The target was large ribosomal subunit protein mL49 from Agaricomycetidae, possibly a single domain of it.

Target sequence: MTKGSRALSTSPVLASTATGHPYSVPRNSRGSLPVYTDIRNAGTRHQTLIRNIDGDPNALVKDLTKALFSDLAHVRVQVTHHRHIVISGGRFKHKIVDWLKAKGF

Starting antibody Fv (VH and VL, each numbered sequentially): VH: QVQLQQPGAELVKPGASVKLSCKASGYTITDYWTNWVKQRPGQGLEWIGNVLLEEGMLNYNEKFKNKATLTVDTSSSTAYMQLSSLTSDDSAFYYCVRTEGETDWYWGQGTLVTVSA VL: EIVMTQAAPSVPVTPGESVSISCRSSKSLVDSDGGTDLNWFLQRPGQSPQLLIYRVSERHSGVPDRFSGSGSETAFTLRTSRVEAEDVGVYYCMQALNDLITFGSGTKLELK

In silico complex, binder last:
């Protein structure tokens, strides 16, 4: 007597609007997360940009700040142009990309 | 602990070159800007230039582009500045400075270069 | 090149006094995105410089609230409302537009 086995589907980390995240971060046309570095003023101004957020970018700001920046008092995370996030005070591209991937994006 | 270790002094002759070292510890040297700053005794601060290997960026102050050469040896975690064709005007403290964005500034203790016949 | 000028090379002070240190730039420090990144550093005797103020008016971590910065475009002021003995040293303004960092000439704050 053997139990039937079925292939367990990996539970996909669903797009945020489909899985209870009030936001999603679609990949760009090259298949990469739209997270970019902006370096100015001989490195005395660093910004990290997240572009083209769908849904509620303010909810993403809240989650991102709590997860990655709560102990960095001078880092600012702001929504711009309704669909983008600017992170001021450092170069955080790899940290943000890893975090977004862990959320299934 | 972030630390930038510089030798305390270098005595050099006019016309020679000197290579100043800045040993980084407590962080990965390729991931942060290394800046160099000149200060003559009792005088102000002059920025020489900086380098960020992770982004392949190198900036020089025009005044120093024919005087200073900035390099980084990742295997020893050491930044270098070579000063060429030394004159008495080059006698100064030289700081290495780690920076990241607006607020992350860590200064070495400086190397006093004395150019004397 | 942007020239940073601090007109007063030294300011003698008595502990508890309020003092202001001025810095002027030869060109506007407003960046293409509208931001202004004017910084202030303190170099205490025998020490390396340390950041006090960034973005014109933001205190760096651990800087006492008696320090404040203000200004816009080409004219900037660092103020301390109650000078203490530990505030002695040379104050430098700094800017970095067009990938060229330049410091002001310095203002030495010294006890009378």
């Amino acid at each position: 007597m053997t139990k039937g086995s079925r292939a367990l589907s990996t539970s996909p980390v669903l797009a945020s609007t489909a899985t209870g995240h009030p936001y999603s971060v679609p990949r760009n046309s090259r298949g990469s997360l739209p997270v970019y570095t902006d370096i100015r003023n001989a490195g005395t101004r660093h910004q990290t940009l997240i572009r083209n957020i769908d849904g509620d970018p303010n909810a993403l700001v809240k989650d991102l700040t709590k997860a990655l920046f709560s102990d960095l008092a001078h880092v600012r995370v702001q929504v711009t142009h309704h669909r983008h996030i600017v992170i001021s005070g450092g170069r955080f591209k790899h940290k943000i990309v890893d975090w977004l991937k862990a959320k299934g994006f | 602990q972030v630390q930038l270790q510089q030798p305390g002094a270098e005595l050099v002759k006019p016309g020679a070159s000197v290579k100043l070292s800045c040993k980084a510890s407590g962080y990965t040297i390729t991931d942060y800007w290394t800046n160099w700053v000149k200060q003559r005794p009792g005088q102000g601060l002059e920025w020489i230039g900086n380098v960020l290997l992770e982004e392949g960026m190198l900036n020089y102050n025009e005044k120093f582009k024919n005087k200073a050469t900035l390099t980084v040896d990742t295997s020893s975690s050491t930044a270098y500045m070579q000063l060429s064709s030394l004159t008495s005007d080059d006698s100064a403290f030289y700081y290495c400075v780690r920076t990241e964005g607006e607020t992350d500034w860590y200064w070495g203790q400086g190397t006093l270069v004395t150019v004397s016949a | 090149e942007i020239v940073m000028t601090q007109a007063a090379p030294s300011v003698p002070v008595t502990p508890g006094e309020s003092v202001s240190i001025s810095c002027r730039s030869s060109k506007s420090l407003v960046d293409s995105d509208g931001g202004t990144d004017l910084n202030w550093f303190l170099q205490r005797p025998g020490q390396s410089p340390q950041l006090l103020i960034y973005r014109v008016s933001e205190r760096h971590s651990g800087v006492p609230d008696r320090f404040s910065g203000s200004g816009s475009e080409t004219a900037f002021t660092l103020r301390t409302s109650r000078v203490e003995a530990e505030d002695v040293g040379v104050y430098y303004c700094m800017q970095a537009l067009n990938d060229l960092i330049t410091f002001g000439s310095g203002t030495k704050l010294e006890l009378k």

All structures and binding effects described here came from computation rather than measurement.

The first step combined VH Y32→D in CDR-H1 with VL L97→F in CDR-L3. The original residues only grazed target R91 and N41, respectively. Predicted affinity fell sharply, and the starting design remained the parent. The variant could not be placed reliably on the target. Such light contacts did not explain so large a loss, although either residue may have supported the shape of its loop.

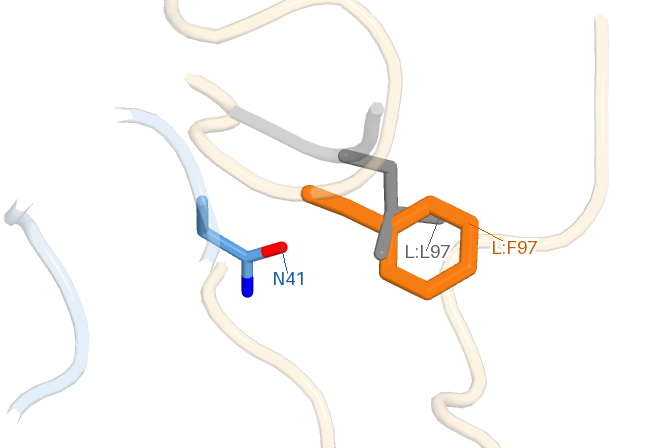
VL L97→F near target N41, with the variant laid onto the earlier pose, the old side chain in gray, the new one in orange and target residues in blue. Dashes in these pictures mark polar contacts in a single prediction; some don't hold up in repeat predictions, and the text doesn't count them.

VL G34→Y added a side chain at a CDR-L1 position that had no consistent contact with the target. The variant was a better predicted binder and became the parent. The tyrosine lay against target R45, Q47 and S88, and its backbone formed a hydrogen bond to target R76. Covering this strand surface with a ring apparently outweighed three losses: the VL S32 hydrogen bond to target R40, the VL D33 salt bridge to target R45 and the VL I101 contact with target T44.

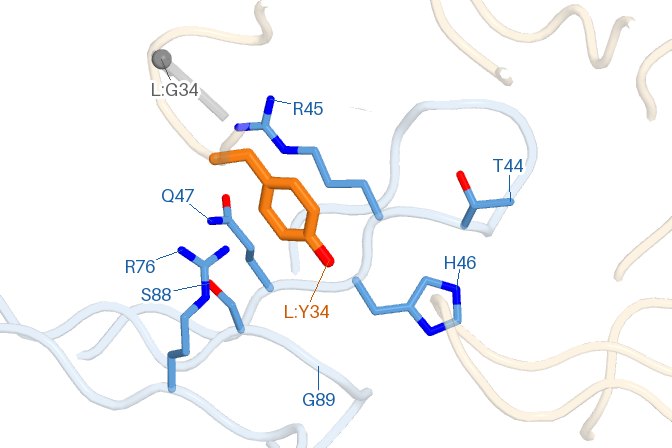
VL G34→Y among target R45, Q47, R76 and S88, with the old binder laid onto the new pose.

VL D31→T and VL A96→E were tested together. The aspartate had a hydrogen bond to target N41 and a salt bridge to target R45, while the alanine in CDR-L3 rested against target N41 and T44. The result was a much poorer predicted binder, and both mutations were dropped. No dependable pose emerged. Threonine could not have kept the salt bridge, and glutamate may have been too long or too charged for the alanine's site, but the two effects could not be separated.

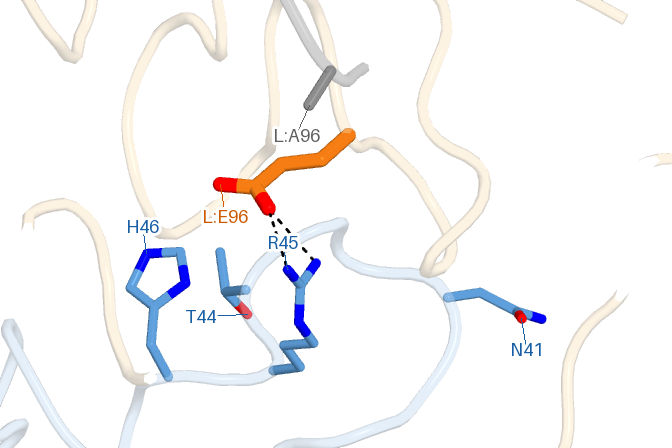
VL A96→E beside target N41, T44, R45 and H46.

The next step paired VH G101→N in CDR-H3 with VL Y54→H in the framework. The glycine shared a main-chain hydrogen bond with target G43, and the tyrosine brushed target H74. Predicted affinity fell, so the parent was kept. The asparagine engaged target G89 instead of G43, and the histidine had no steady contact. VH W33 and E100 each gained an interaction, but VL D31 lost its hydrogen bond to target N41 and its packing on R45, and VL Y34 left target Q47. A side chain at VH 101 may have displaced a closely fitted loop, though the histidine could also have contributed.

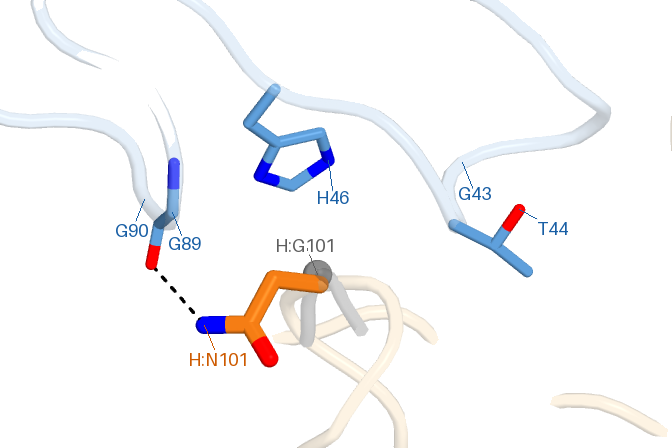
VH G101→N near target G43, G89 and G90.

VH W33→F shrank a CDR-H1 ring that lay on target A42 and G43 and hydrogen-bonded to target H46. Predicted affinity was essentially unchanged, and the mutation was not adopted at this step. The phenylalanine contacted target I39 and G43, and neither it nor VH E100 retained a hydrogen bond to target H46. Those bonds seemed dispensable, or were offset by the new nonpolar contact.

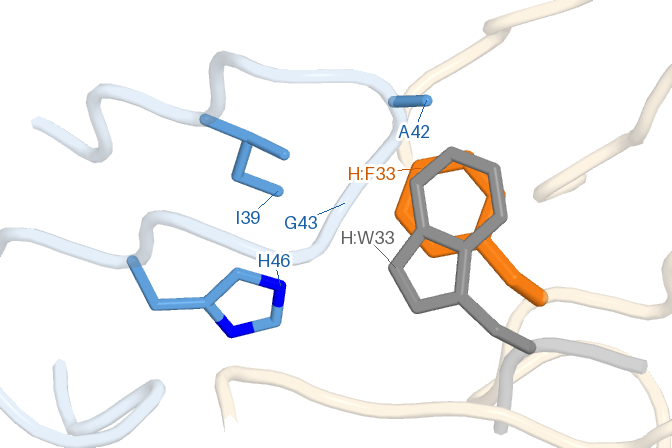
VH W33→F against target I39, A42, G43 and H46.

VL Y34→W was then combined with VL D99→R. The tyrosine covered target R45, Q47 and S88, while the CDR-L3 aspartate sat against target A42 and hydrogen-bonded to the backbone of target N41 and A42. This pair gave a far poorer predicted binder and was discarded. Its binding mode was unresolved. Arginine could not accept hydrogen bonds as the carboxylate probably had, and it brought positive charge to an arginine-rich surface. The larger tryptophan ring may have added to the cost.

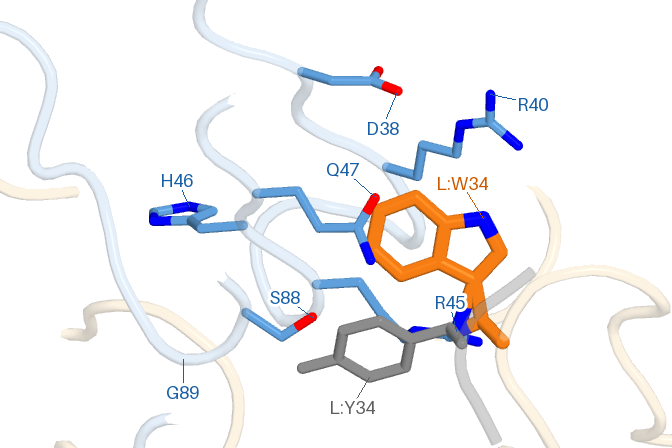
VL Y34→W near target R40, R45, Q47 and S88.

Another step introduced VH N50→F in CDR-H2 and VL D37→P in CDR-L1. The asparagine had a hydrogen bond to the backbone of target A42, whereas the aspartate made only marginal contact with target T44. Predicted affinity fell steeply, leaving the parent in place. No credible complex was obtained. Phenylalanine would have replaced a polar contact with bulk, and proline may have distorted the base of CDR-L1. Either could have accounted for the result.

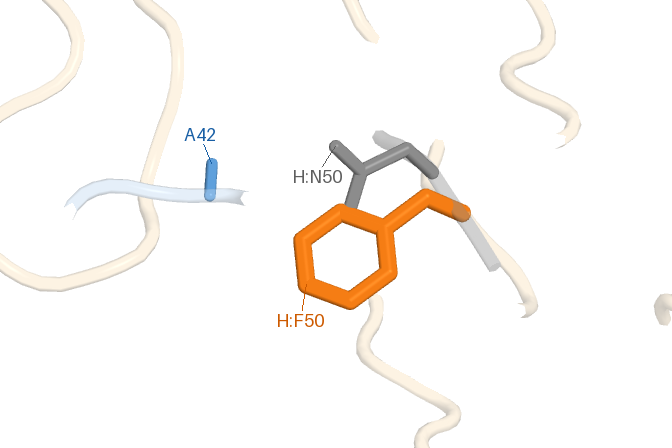
VH N50→F next to target A42.

VH T34→S removed a methyl group from a CDR-H1 residue with no lasting target contact. The variant was about as good a predicted binder as the parent, which was retained. The serine also stayed clear of the target, consistent with a conservative change outside the contact surface.

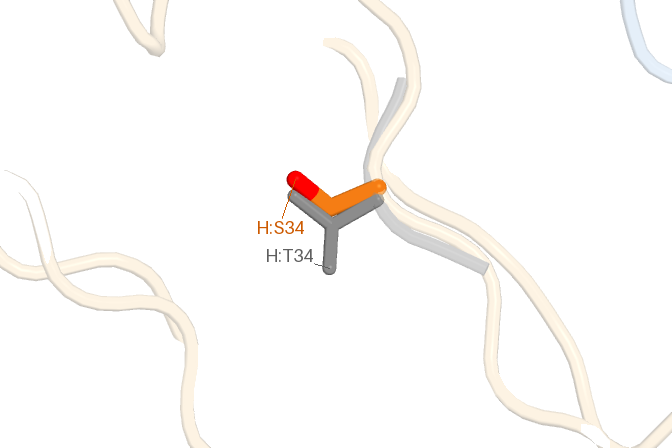
VH T34→S, with no target residue close enough to be drawn.

VH W33→F was tested again, now with VH E100→Q in CDR-H3. The tryptophan contacted target A42, G43 and H46, and the glutamate had a hydrogen bond to target H46 and a salt bridge to target R91. Predicted affinity rose markedly, and the double mutant became the parent. The phenylalanine covered target I39, A42 and G43, while the glutamine lay along target G90 and R91 and hydrogen-bonded to the R91 backbone. VH D31 traded its backbone hydrogen bond to target R91 for packing and a salt bridge, and VH E55 lost its salt bridge to that arginine.

Because the phenylalanine alone had made little difference, the gain pointed to the glutamine, by itself or in concert with the smaller ring. With several binder carboxylates already around target R91, a neutral amide may have eased charge crowding while satisfying the target backbone.

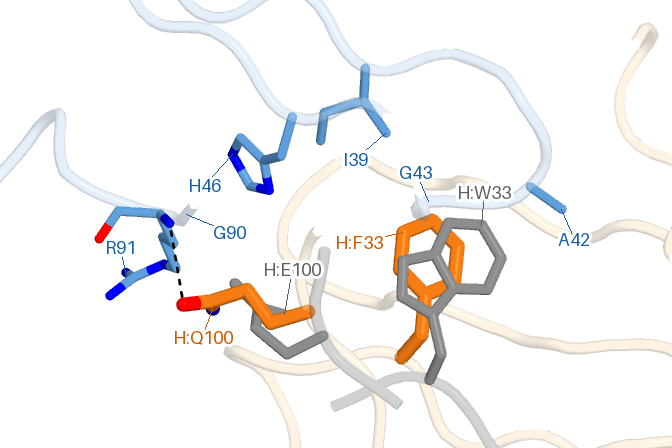
VH E100→Q and VH W33→F with target I39, A42, G43, H46, G90 and R91.

VL Y34→F removed the hydroxyl from a residue that now rested on target R45 and Q47, with its backbone bonded to target R76. Predicted affinity held about level, and tyrosine was kept. The phenylalanine preserved the target R45 and R76 contacts, while the backbone of VL D33 bonded to target Q47 and VL D37 to target N41 and T44. The ring therefore appeared to matter more than its hydroxyl.

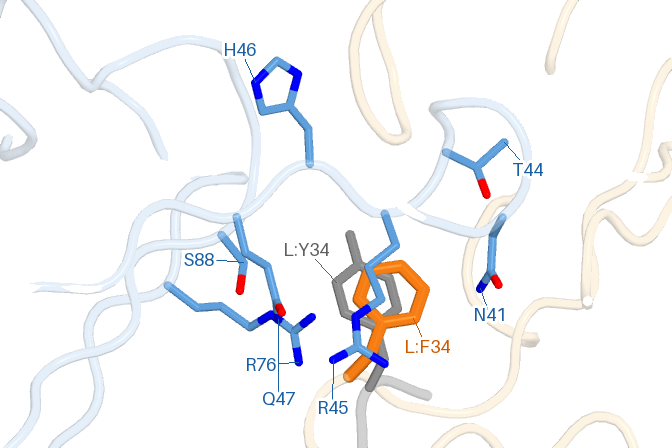
VL Y34→F beside target R45, Q47 and R76.

VH F33→D and VL D31→N followed as a pair. The phenylalanine spanned target I39, A42 and G43, and the aspartate held target N41 by a hydrogen bond and R45 by a salt bridge. The variant was a much poorer predicted binder and was set aside. It had no well-defined pose. One mutation put a charge on a largely nonpolar patch and the other neutralized a salt-bridge partner, so both were plausible causes.

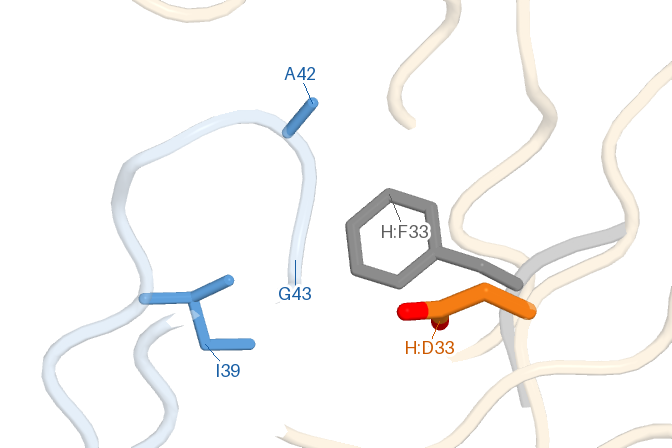
VH F33→D near target I39, A42 and G43, with the variant laid onto the earlier pose.

In the next step, VH E55→D shortened a CDR-H2 side chain that touched target I39, and VL Y34→R replaced the ring over target R45 and Q47. A large fall in predicted affinity followed, and neither was carried forward. The aspartate kept its contact and added a salt bridge to target R91, against which VH E54 now packed in place of VH D31. The new arginine hydrogen-bonded to target Q47, but the backbone bond to target R76 was gone and its charge sat close to target R45. That repulsion was a likely cause, although it was not tested alone.

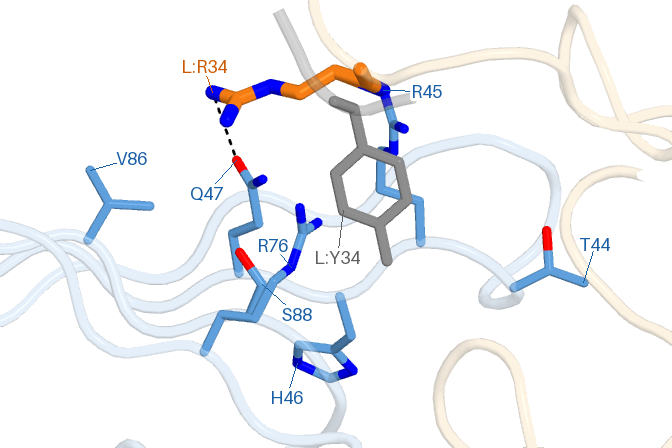
VL Y34→R among target R45, Q47, R76 and S88.

VH L52→F in CDR-H2 and VH T103→Y in CDR-H3 enlarged two residues that scarcely reached target I39 and H74, respectively. The variant was a better predicted binder and took over as the parent. The phenylalanine packed against target I39 and H46, the tyrosine met target H74, and VH E54 gained contact with target R91. The rings probably filled space that the smaller side chains had left open, though their individual shares were unknown.

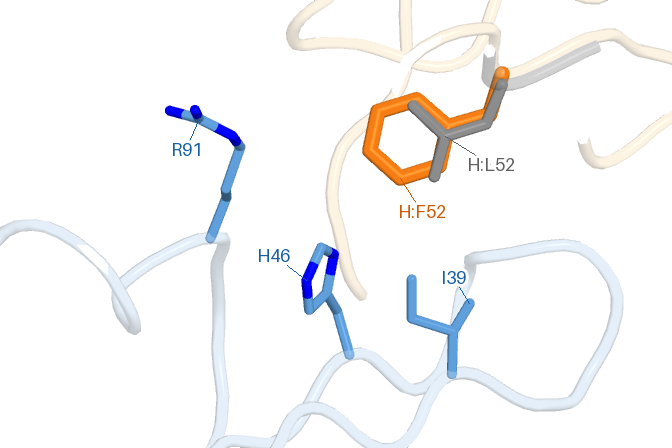
VH L52→F with target I39, H46 and R91.

VH Y103→T, a reversion at the target H74 contact, was combined with VL Y34→W, where the tyrosine lay on target R45 and Q47 and its backbone bonded to target R76. Predicted affinity fell substantially, and the parent stood. The threonine again made little contact with target H74. The tryptophan covered target R45, Q47 and S88 but lacked the bond to R76, and VL R55 no longer packed on that arginine. Both variants with tryptophan here had fared badly, suggesting that it was too bulky, but each carried a second mutation.

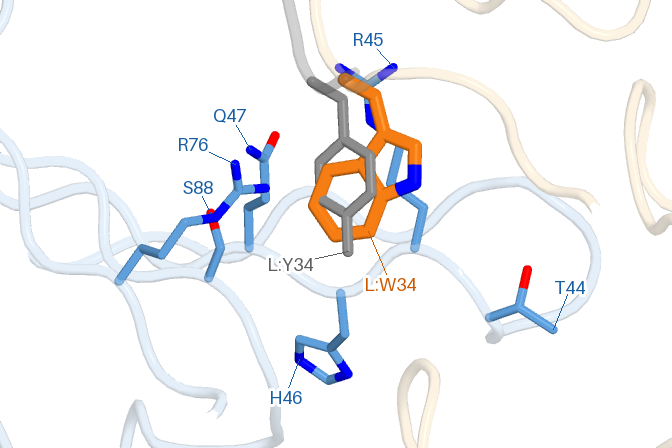
VL Y34→W near target R45, Q47, R76 and S88.

VL A96→T changed the small residue nestled against target N41 and T44. Predicted affinity showed no clear change, and alanine was retained. The threonine kept both contacts and added hydrogen bonds to target T44 and the backbone of target N41. These may only have repaid the cost of removing water from its hydroxyl.

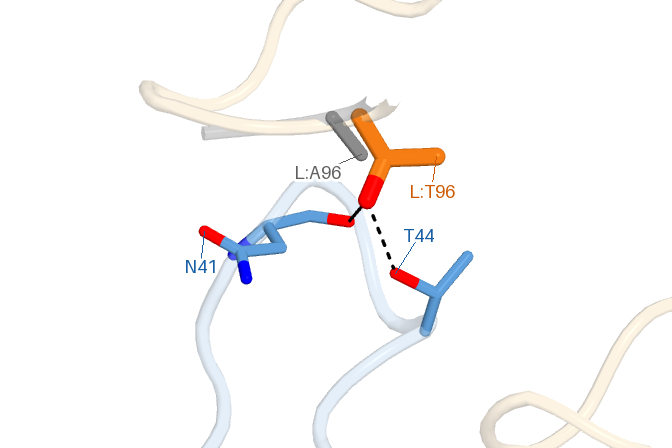
VL A96→T beside target N41 and T44.

The best design overall carried VH W33→F, L52→F, E100→Q and T103→Y together with VL G34→Y. It was a far better predicted binder than the starting Fv, and its interface was modelled with confidence.

Final sequence: VH: QVQLQQPGAELVKPGASVKLSCKASGYTITDYFTNWVKQRPGQGLEWIGNVFLEEGMLNYNEKFKNKATLTVDTSSSTAYMQLSSLTSDDSAFYYCVRTQGEYDWYWGQGTLVTVSA VL: EIVMTQAAPSVPVTPGESVSISCRSSKSLVDSDYGTDLNWFLQRPGQSPQLLIYRVSERHSGVPDRFSGSGSETAFTLRTSRVEAEDVGVYYCMQALNDLITFGSGTKLELK

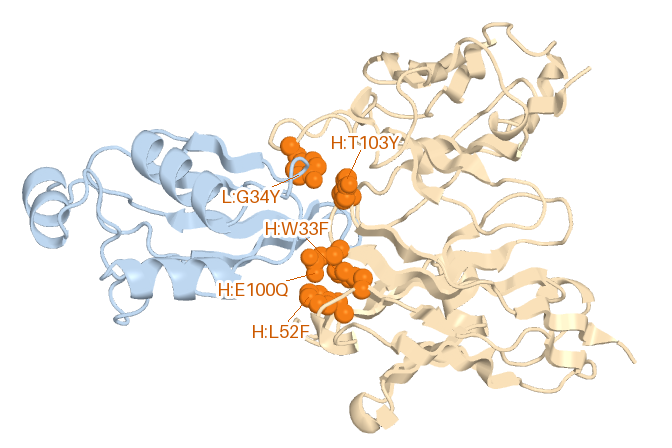
The final complex, with the target in pale blue, the binder in pale orange and side chains that differ from the start as orange spheres.

Overall, the predictions favored a close fit to the target segment from I39 to Q47, flanked by aromatic rings. These were phenylalanine at VH 33 and 52 around target I39, tyrosine at VH 103 on target H74, and tyrosine or phenylalanine at VL 34 over target R45. The target loop from N41 to T44 was held by hydrogen bonds from VH N50, VL D99 and the backbone of VH G101 and E102, with room for alanine or threonine at VL 96. Target R45 paired with aspartate at VL 31, and target R91 with VH D31 and E54, while neutral glutamine was preferred at VH 100 alongside VH F33.

The changes to avoid were less certain, because each came with a second mutation. The predictions weighed against arginine at VL 34 or 99, tryptophan at VL 34, loss of the VL 31 charge, acidic residues at VH 33 or VL 96, and added bulk at VH 50 or 101.